Researcher: The target is the acetolactate synthase small subunit from Kytococcus, possibly just one domain of it, and the binder is a nanobody.

Target sequence: MKRHALSVTAENHPGVLTKVCGLFATRDANIQYLAAAPTLQKGVSHMTIVVRANDQFDVEDLITHVEQVPHVVAVEAIDDVDAVATELQTTADRAPRTVGSLTQRAF

Starting nanobody: QVQLQESGGGLVQAGGSLRLSCAVSGITFRNYIMYWYRQAPGKQRELVAIILTKGRTYYADSAKGRFTISRDNTKNTVYLQMDNLKPEDTAVYYCNAFYVIHDYWGQGTQVTVSS

A model of the two together, with the target as the first chain:
């Protein structure tokens, strides 16, 4: 199993993320990390995706198909997958937890 | 400390040209996808151009054939050459840098195209 990282720029539109993720699923690629955020009111989003896949996985073929998804503007493979995964894991580990919001009413 | 500083904006007559620059410090510039956006008064910010880390470029329809994005990784600078400018190109132009989860914006440079 090998990891691959992609950067995707897309217009915000319902179903874009679903279609992109579906292309990984049809190729037996398991999404390990996904970070997506809107950038502006105009509706452009940046996405960083790390997948784990078998040796038959062809990342260039995937990129070609992702580029064809409506509303996808740009796609690029990221060379240093381990650095990307480490950054995403570190961010996930520091994410705040909203523990008190449910318990505030139970005093 | 990360800084993105746009420059090269100004007043130009329709049909004229400007070259915008965005000098970047505090990041490993070669790893970042660079973007130009613009925002006209009363409008939403819109994408103008993208340059990927390996040099592939993308343009909004309004910019195709008139604008050219480029980057110089030795100077940590991204450029937007704008030719055949129209009054509709009047806006504040912003550079943007993105890598992984890191999303940095400049403060913008004003471009005003008079008829």
């Amino acid at each position: 199993m090998k990891r691959h990282a992609l950067s995707v720029t897309a217009e915000n539109h319902p179903g874009v993320l679903t279609k992109v993720c579906g292309l990984f699923a049809t190729r037996d690629a398991n999404i390990q990390y996904l970070a997506a955020a809107p950038t502006l009111q105009k509706g452009v989003s940046h996405m960083t995706i790390v997948v784990r896949a078998n040796d038959q996985f062809d990342v260039e073929d995937l990129i070609t198909h992702v580029e064809q998804v409506p509303h996808v503007v740009a796609v690029e493979a990221i060379d240093d997958v381990d650095a990307v995964a480490t950054e995403l894991q570190t961010t996930a580990d520091r994410a705040p937890r909203t523990v008190g919001s449910l318990t505030q009413r139970a005093f | 400390q990360v800084q993105l500083q746009e420059s090269g904006g100004g007043l130009v007559q329709a049909g004229g040209s400007l070259r915008l620059s965005c000098a970047v410090s505090g990041i490993t510039f070669r790893n970042y996808i660079m973007y130009w956006y613009r925002q006209a008064p009363g409008k939403q910010r819109e994408l103008v151009a993208i340059i990927l880390t390996k040099g592939r470029t993308y343009y909004a329809d309004s910019a195709k054939g008139r604008f050219t994005i480029s980057r110089d990784n030795t100077k940590n600078t991204v450029y937007l050459q704008m030719d055949n400018l129209k009054p509709e190109d009047t806006a504040v132009y912003y550079c943007n840098a993105f890598y992984v989860i890191h999303d940095y914006w400049g403060q913008g440079t004003q471009v005003t195209v008079s008829s």

How does it sit?

Modeller: All structures and outcomes here are a model's predictions, plausible but not checked by experiment. Numbering is sequential along each chain, without an antibody scheme.

The binder's CDR2 gathers around target Glu76, with salt bridges to Glu67 and Asp79. In CDR1, Tyr35 hydrogen-bonds to target Thr9 and His46. CDR3 meets the target's strand residues His46 and Thr48 and its helical residues from Val84 to Thr91, while framework Trp105 rests on target Leu40.

Researcher: What does mutating the binder's threonine 53 to glutamate do?

Modeller: It is predicted to diminish binding sharply. Thr53 lies against target Glu76, hydrogen-bonding through both backbone and side chain. With glutamate, no reliable binding arrangement emerges, plausibly because the two negative charges repel.

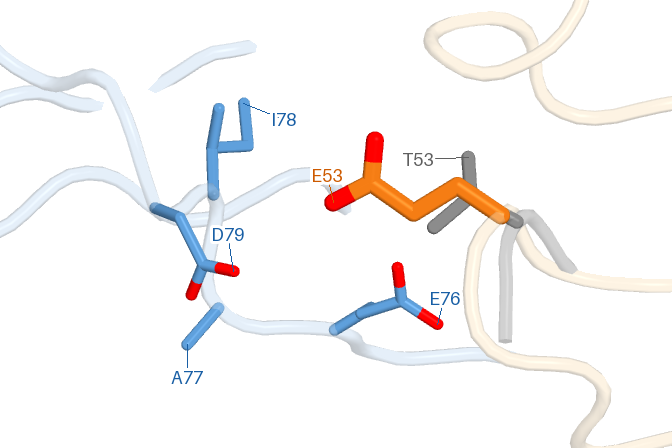
Threonine 53 to glutamate, with the old side chain gray, the new one orange, and target Glu76 to Asp79 blue. Throughout, dashed lines are the polar contacts of just the one model drawn; the description keeps to bonds found in a majority of the models.

Researcher: And valine 100 to glutamine, in CDR3?

Modeller: That design is far inferior by the score. Val100 nestles against target Val84 and Leu88 while its backbone bonds to Thr48. The mutant cannot be placed with confidence, suggesting that a polar amide suits this greasy patch poorly.

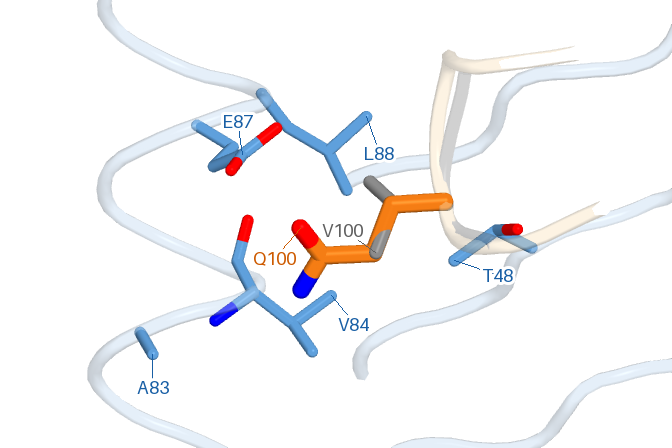
Valine 100 to glutamine, overlaid on the earlier pose, near target Thr48, Val84 and Leu88.

Researcher: What about valine 100 to leucine with histidine 102 to phenylalanine?

Modeller: Predicted binding diminishes greatly, and the placement is uncertain. Leucine might crowd target Val84 and Leu88, and phenylalanine cannot reproduce the hydrogen bond from His102 to target Glu87. Either could be responsible.

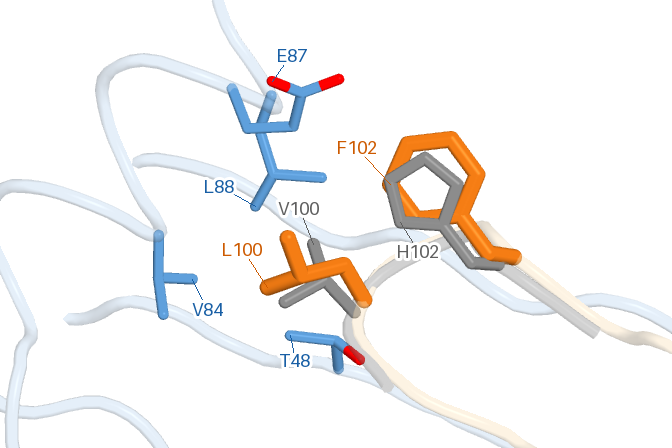
Valine 100 to leucine and histidine 102 to phenylalanine, near target Val84, Glu87 and Leu88.

Researcher: Leucine 52 to phenylalanine, with isoleucine 101 to arginine?

Modeller: By the score, this is far inferior. Leu52 originally leans on target Glu76, and Ile101 on target Thr91. The larger replacements may not fit, but there is no dependable complex to inspect.

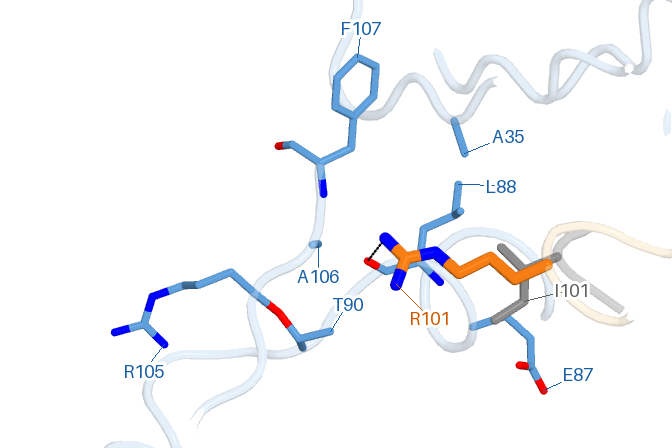
Isoleucine 101 to arginine, near target Glu87, Leu88 and Arg105.

Researcher: How about tyrosine 35 to phenylalanine and phenylalanine 98 to tyrosine?

Modeller: Together they are predicted to diminish binding markedly. Both rings still touch target His46, and Tyr98 adds a hydrogen bond to target Thr48. Phe35, however, loses the bonds to target Thr9 and His46, which may outweigh that gain.

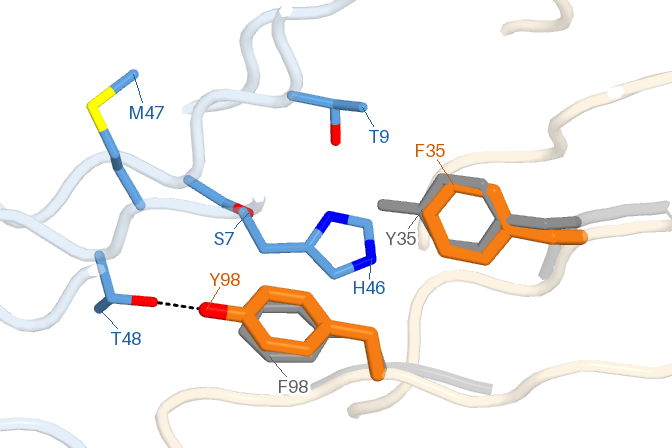
Tyrosine 35 to phenylalanine and phenylalanine 98 to tyrosine, near target Thr9, His46 and Thr48.

Researcher: And phenylalanine 98 to tryptophan with aspartate 103 to asparagine?

Modeller: This pair is predicted to boost binding, and replaces the starting design as the current lead. Trp98 keeps the packing against target His46, adds a hydrogen bond to it and reaches Ala37, although binder Tyr35 stops packing against that histidine. Asp103 only grazes target Thr39 and His46, and Asn103 has no lasting contact. The larger ring may help, but so may removing a negative charge.

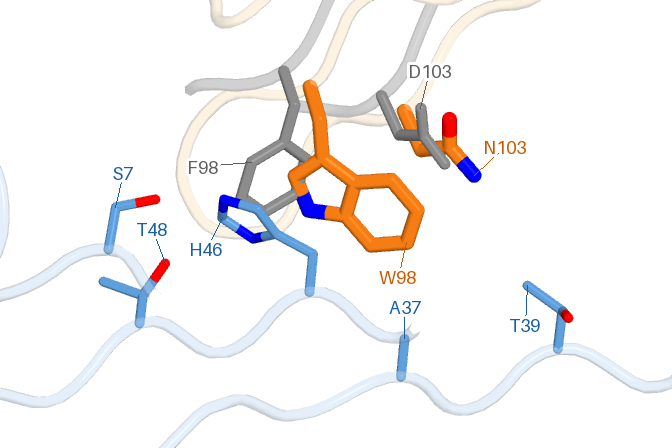
Phenylalanine 98 to tryptophan and aspartate 103 to asparagine, near target Ala37, Thr39 and His46.

Researcher: What happens with tyrosine 99 to isoleucine?

Modeller: The design is far inferior to the current lead by the score. Tyr99 only brushes target Ala83 and Val84 here, yet the mutant has no trustworthy placement. The contacts don't explain it.

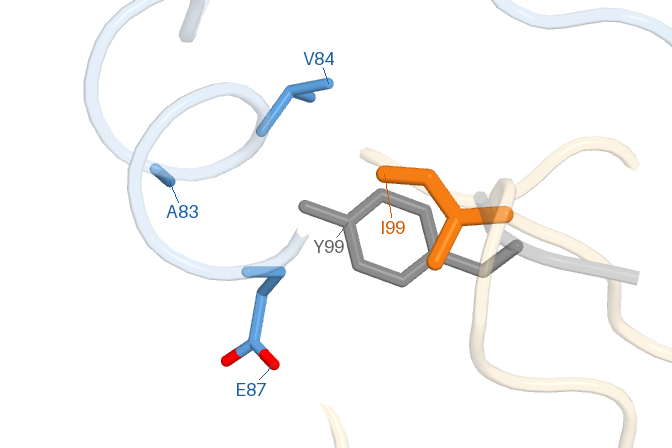
Tyrosine 99 to isoleucine, near target Ala83, Val84 and Glu87.

Researcher: Leucine 52 to lysine, plus arginine 56 to histidine?

Modeller: They are predicted to diminish binding. Lys52 retains contact with target Glu76 and bonds to the backbone of Val75, but His56 gives up the salt bridge to target Glu67. Elsewhere in the binder, Tyr35 and Trp98 gain packing while Ile50 and Tyr58 lose some. The missing charge pair is one possible cause.

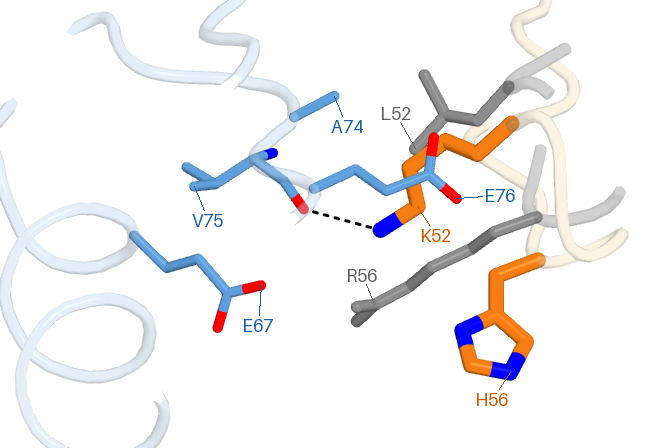
Leucine 52 to lysine and arginine 56 to histidine, near target Glu67, Val75 and Glu76.

Researcher: What about lysine 54 to arginine and tyrosine 58 to asparagine?

Modeller: Predicted binding is essentially unchanged, so the current lead stays. Arg54 preserves the backbone bond to target Glu76 and the salt bridge to Asp79. Asn58 still touches target Val73, trading contact with Ala74 for a bond to the Val73 backbone, which may roughly compensate.

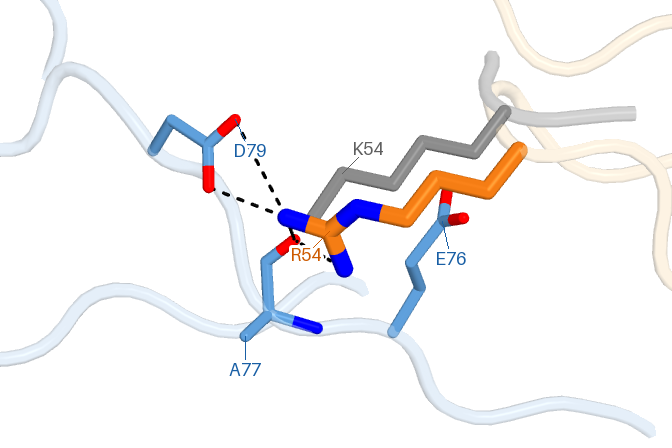
Lysine 54 to arginine, near target Glu76, Ala77 and Asp79.

Researcher: And tyrosine 35 to lysine?

Modeller: This mutation is predicted to diminish binding severely. Lys35 bonds to target His46 but abandons the tyrosine's hydrogen bond and packing with target Thr9. Binder Trp98 gains contacts, apparently too little to make up for that loss.

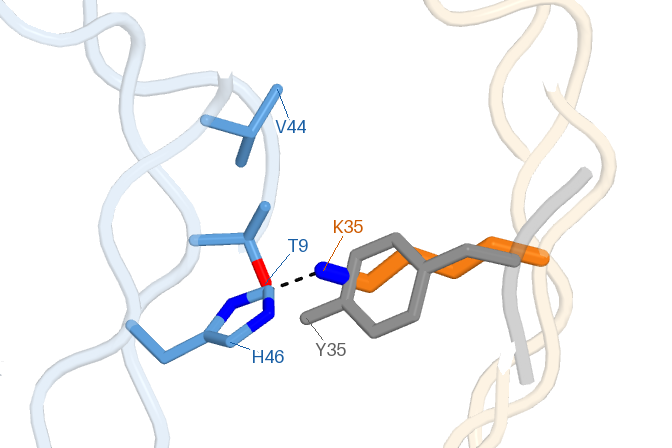
Tyrosine 35 to lysine, near target Thr9, Val44 and His46.

Researcher: Leucine 52 to histidine, with lysine 54 to asparagine?

Modeller: That is far inferior by the score, with no convincing bound arrangement. Neutral asparagine cannot keep the salt bridge to target Asp79, and histidine may fit against target Glu76 less well than leucine. Their effects cannot be separated.

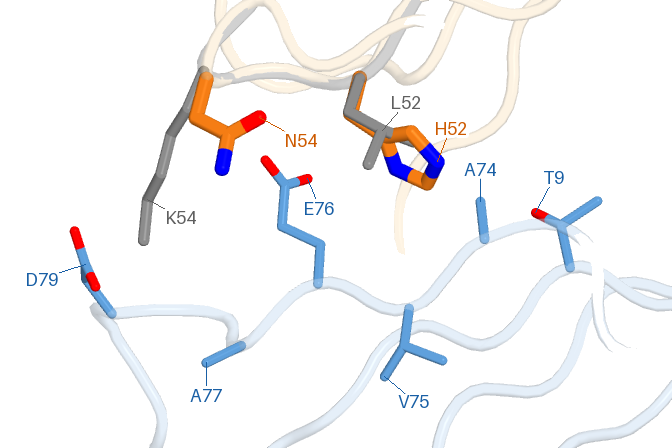
Leucine 52 to histidine and lysine 54 to asparagine, overlaid on the earlier pose, near target Glu76 and Asp79.

Researcher: What does tyrosine 99 to histidine do?

Modeller: It is predicted to boost binding and joins the current lead. A glancing contact with target Ala83 and Val84 gives way to one with Ile78, which explains little. Binder Tyr35 regains its packing against target His46, so the benefit may be indirect.

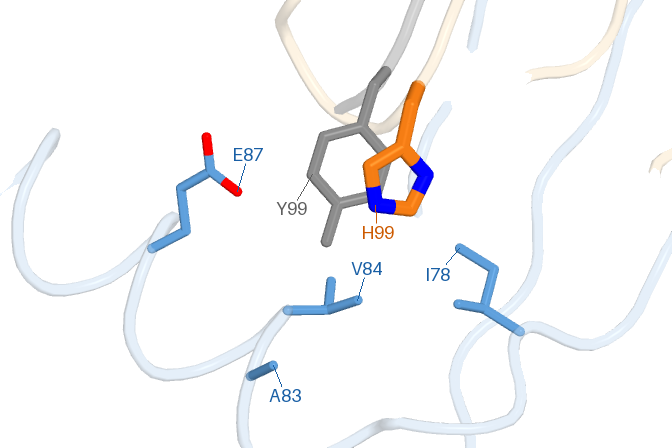
Tyrosine 99 to histidine, near target Ile78, Ala83 and Val84.

Researcher: And threonine 53 to serine?

Modeller: The design is about level by the score and is not carried forward. Serine keeps both hydrogen bonds to target Glu76 but loses the packing, while binder Lys54 gains a bond to the backbone of target Ala77. Threonine's methyl group seems dispensable.

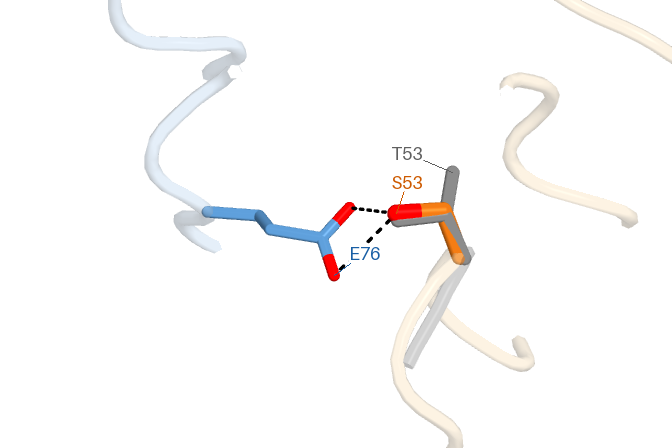
Threonine 53 to serine, beside target Glu76.

Researcher: Threonine 53 to phenylalanine, with asparagine 103 to glycine?

Modeller: Binding is predicted to diminish steeply, and the nanobody's position becomes unclear. Phenylalanine lacks the hydroxyl that bonds to target Glu76. Asn103 hardly meets target His46, but glycine could loosen CDR3.

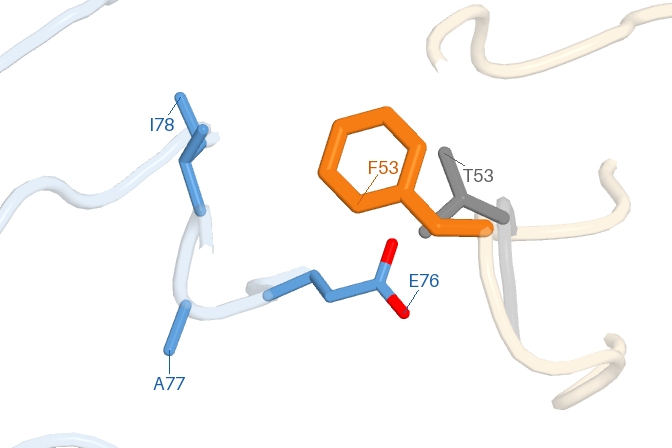
Threonine 53 to phenylalanine, near target Glu76, Ala77 and Ile78.

Researcher: How about isoleucine 50 to leucine, threonine 53 to arginine and tyrosine 58 to tryptophan?

Modeller: This design is superior by the score and becomes the current lead. Arg53 keeps the backbone bond and packing with target Glu76, forms a salt bridge with it, and hydrogen-bonds to target Ser7. Leu50 stays on target Thr9 and shifts from Val73 to Ala74. Trp58 keeps target Val73 but loses Ala74 and a hydrogen bond to Glu67. Pairing opposite charges is a plausible benefit, though no mutation is isolated.

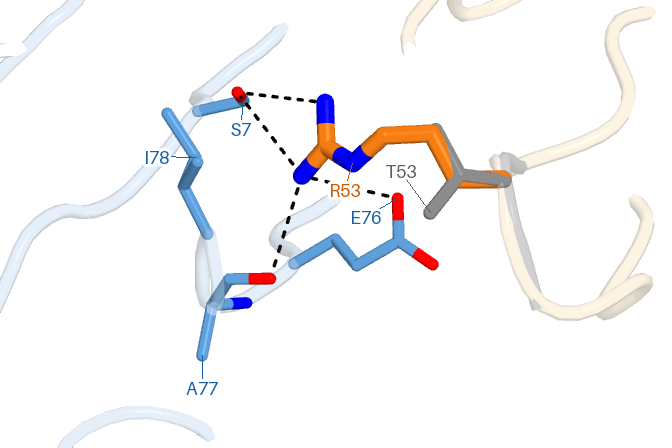
Threonine 53 to arginine, near target Ser7 and Glu76.

Researcher: What about leucine 52 to proline?

Modeller: It is predicted to diminish binding substantially. Proline only skims target Glu76, where leucine sits firmly. Binder Arg53 exchanges its bond to target Ser7 for a salt bridge to Asp79, binder Gly55 gains a backbone bond to target Glu76, and framework Leu47 leaves target Val44. Proline's rigid backbone may reshape CDR2.

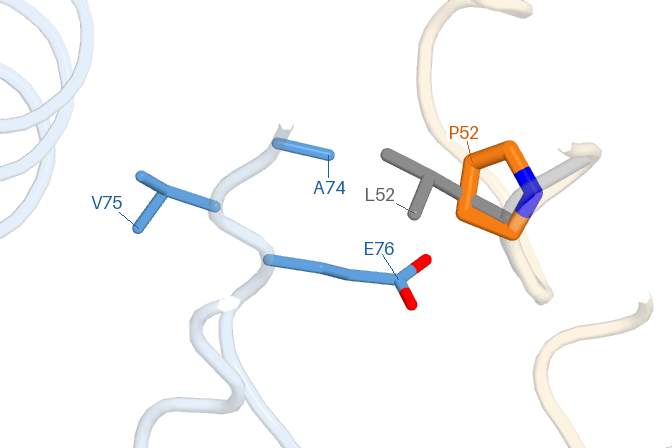
Leucine 52 to proline, near target Ala74, Val75 and Glu76.

Researcher: Tyrosine 35 to serine, arginine 53 to tyrosine and asparagine 103 to tyrosine?

Modeller: The combination is far inferior by the score and yields no reliable complex. Serine is probably too short to bridge target Thr9 and His46, and Tyr53 cannot form a salt bridge with target Glu76. Binder position 103 also gains bulk where contact is only faint.

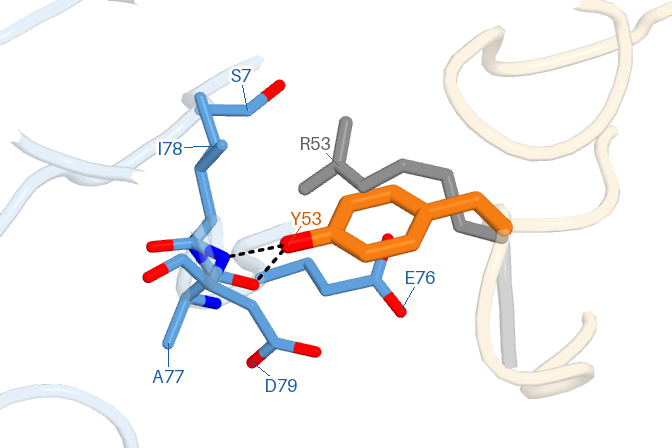
Arginine 53 to tyrosine, near target Ser7, Glu76 and Asp79.

Researcher: And arginine 53 to lysine with tryptophan 98 to threonine?

Modeller: Predicted binding diminishes drastically, leaving the placement unresolved. Lysine keeps the charge but may not span target Ser7 and Glu76 as arginine does. Threonine is probably too small to replace Trp98, which now covers target Ser7, Val8, His46 and Met47.

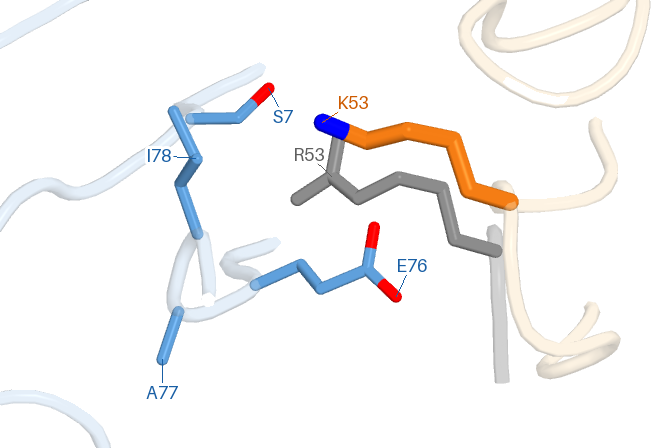
Arginine 53 to lysine, near target Ser7 and Glu76.

Researcher: Which design is best overall?

Modeller: The one carrying Leu50, Arg53, Trp58, Trp98, His99 and Asn103. It is far superior to the start by the score, with a confidently predicted interface.

Its sequence: QVQLQESGGGLVQAGGSLRLSCAVSGITFRNYIMYWYRQAPGKQRELVALILRKGRTWYADSAKGRFTISRDNTKNTVYLQMDNLKPEDTAVYYCNAWHVIHNYWGQGTQVTVSS

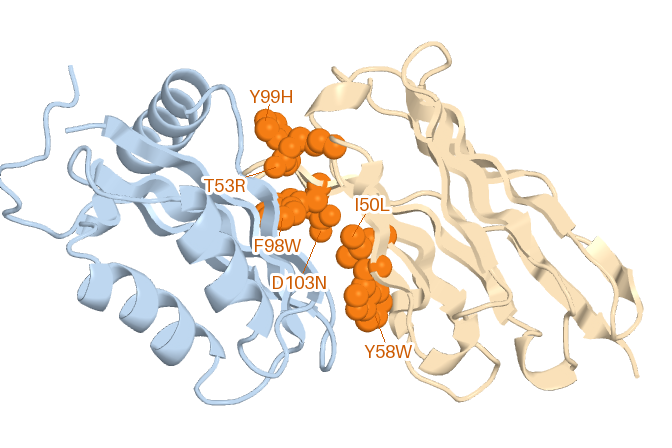
The whole final complex, with the target pale blue, the binder pale orange, and side chains that differ from the start as orange spheres.

Researcher: What does this target want from a binder?

Modeller: The predictions favor a positively charged CDR2 facing the target's acids: Arg53 for target Glu76, lysine or arginine at 54 for target Asp79, and Arg56 for target Glu67. They also favor keeping binder Leu52, while position 58 appears more tolerant.

Against the target's strands, they favor aromatic side chains, with binder Tyr35 bonding to target Thr9 and His46, and binder Trp98 supplying a broad ring. Against the helix, they favor compact, hydrophobic Val100 on target Val84 and Leu88, with binder Ile101 and His102 retained beside it. Histidine is preferred at binder position 99, despite little direct contact.

The single mutations argue against glutamate at binder position 53, glutamine at 100, lysine at 35, proline at 52 and isoleucine at 99. Aromatics at 53, removing the hydroxyl at 35 and shrinking residue 98 also look unfavorable, though that evidence comes only from combined mutations.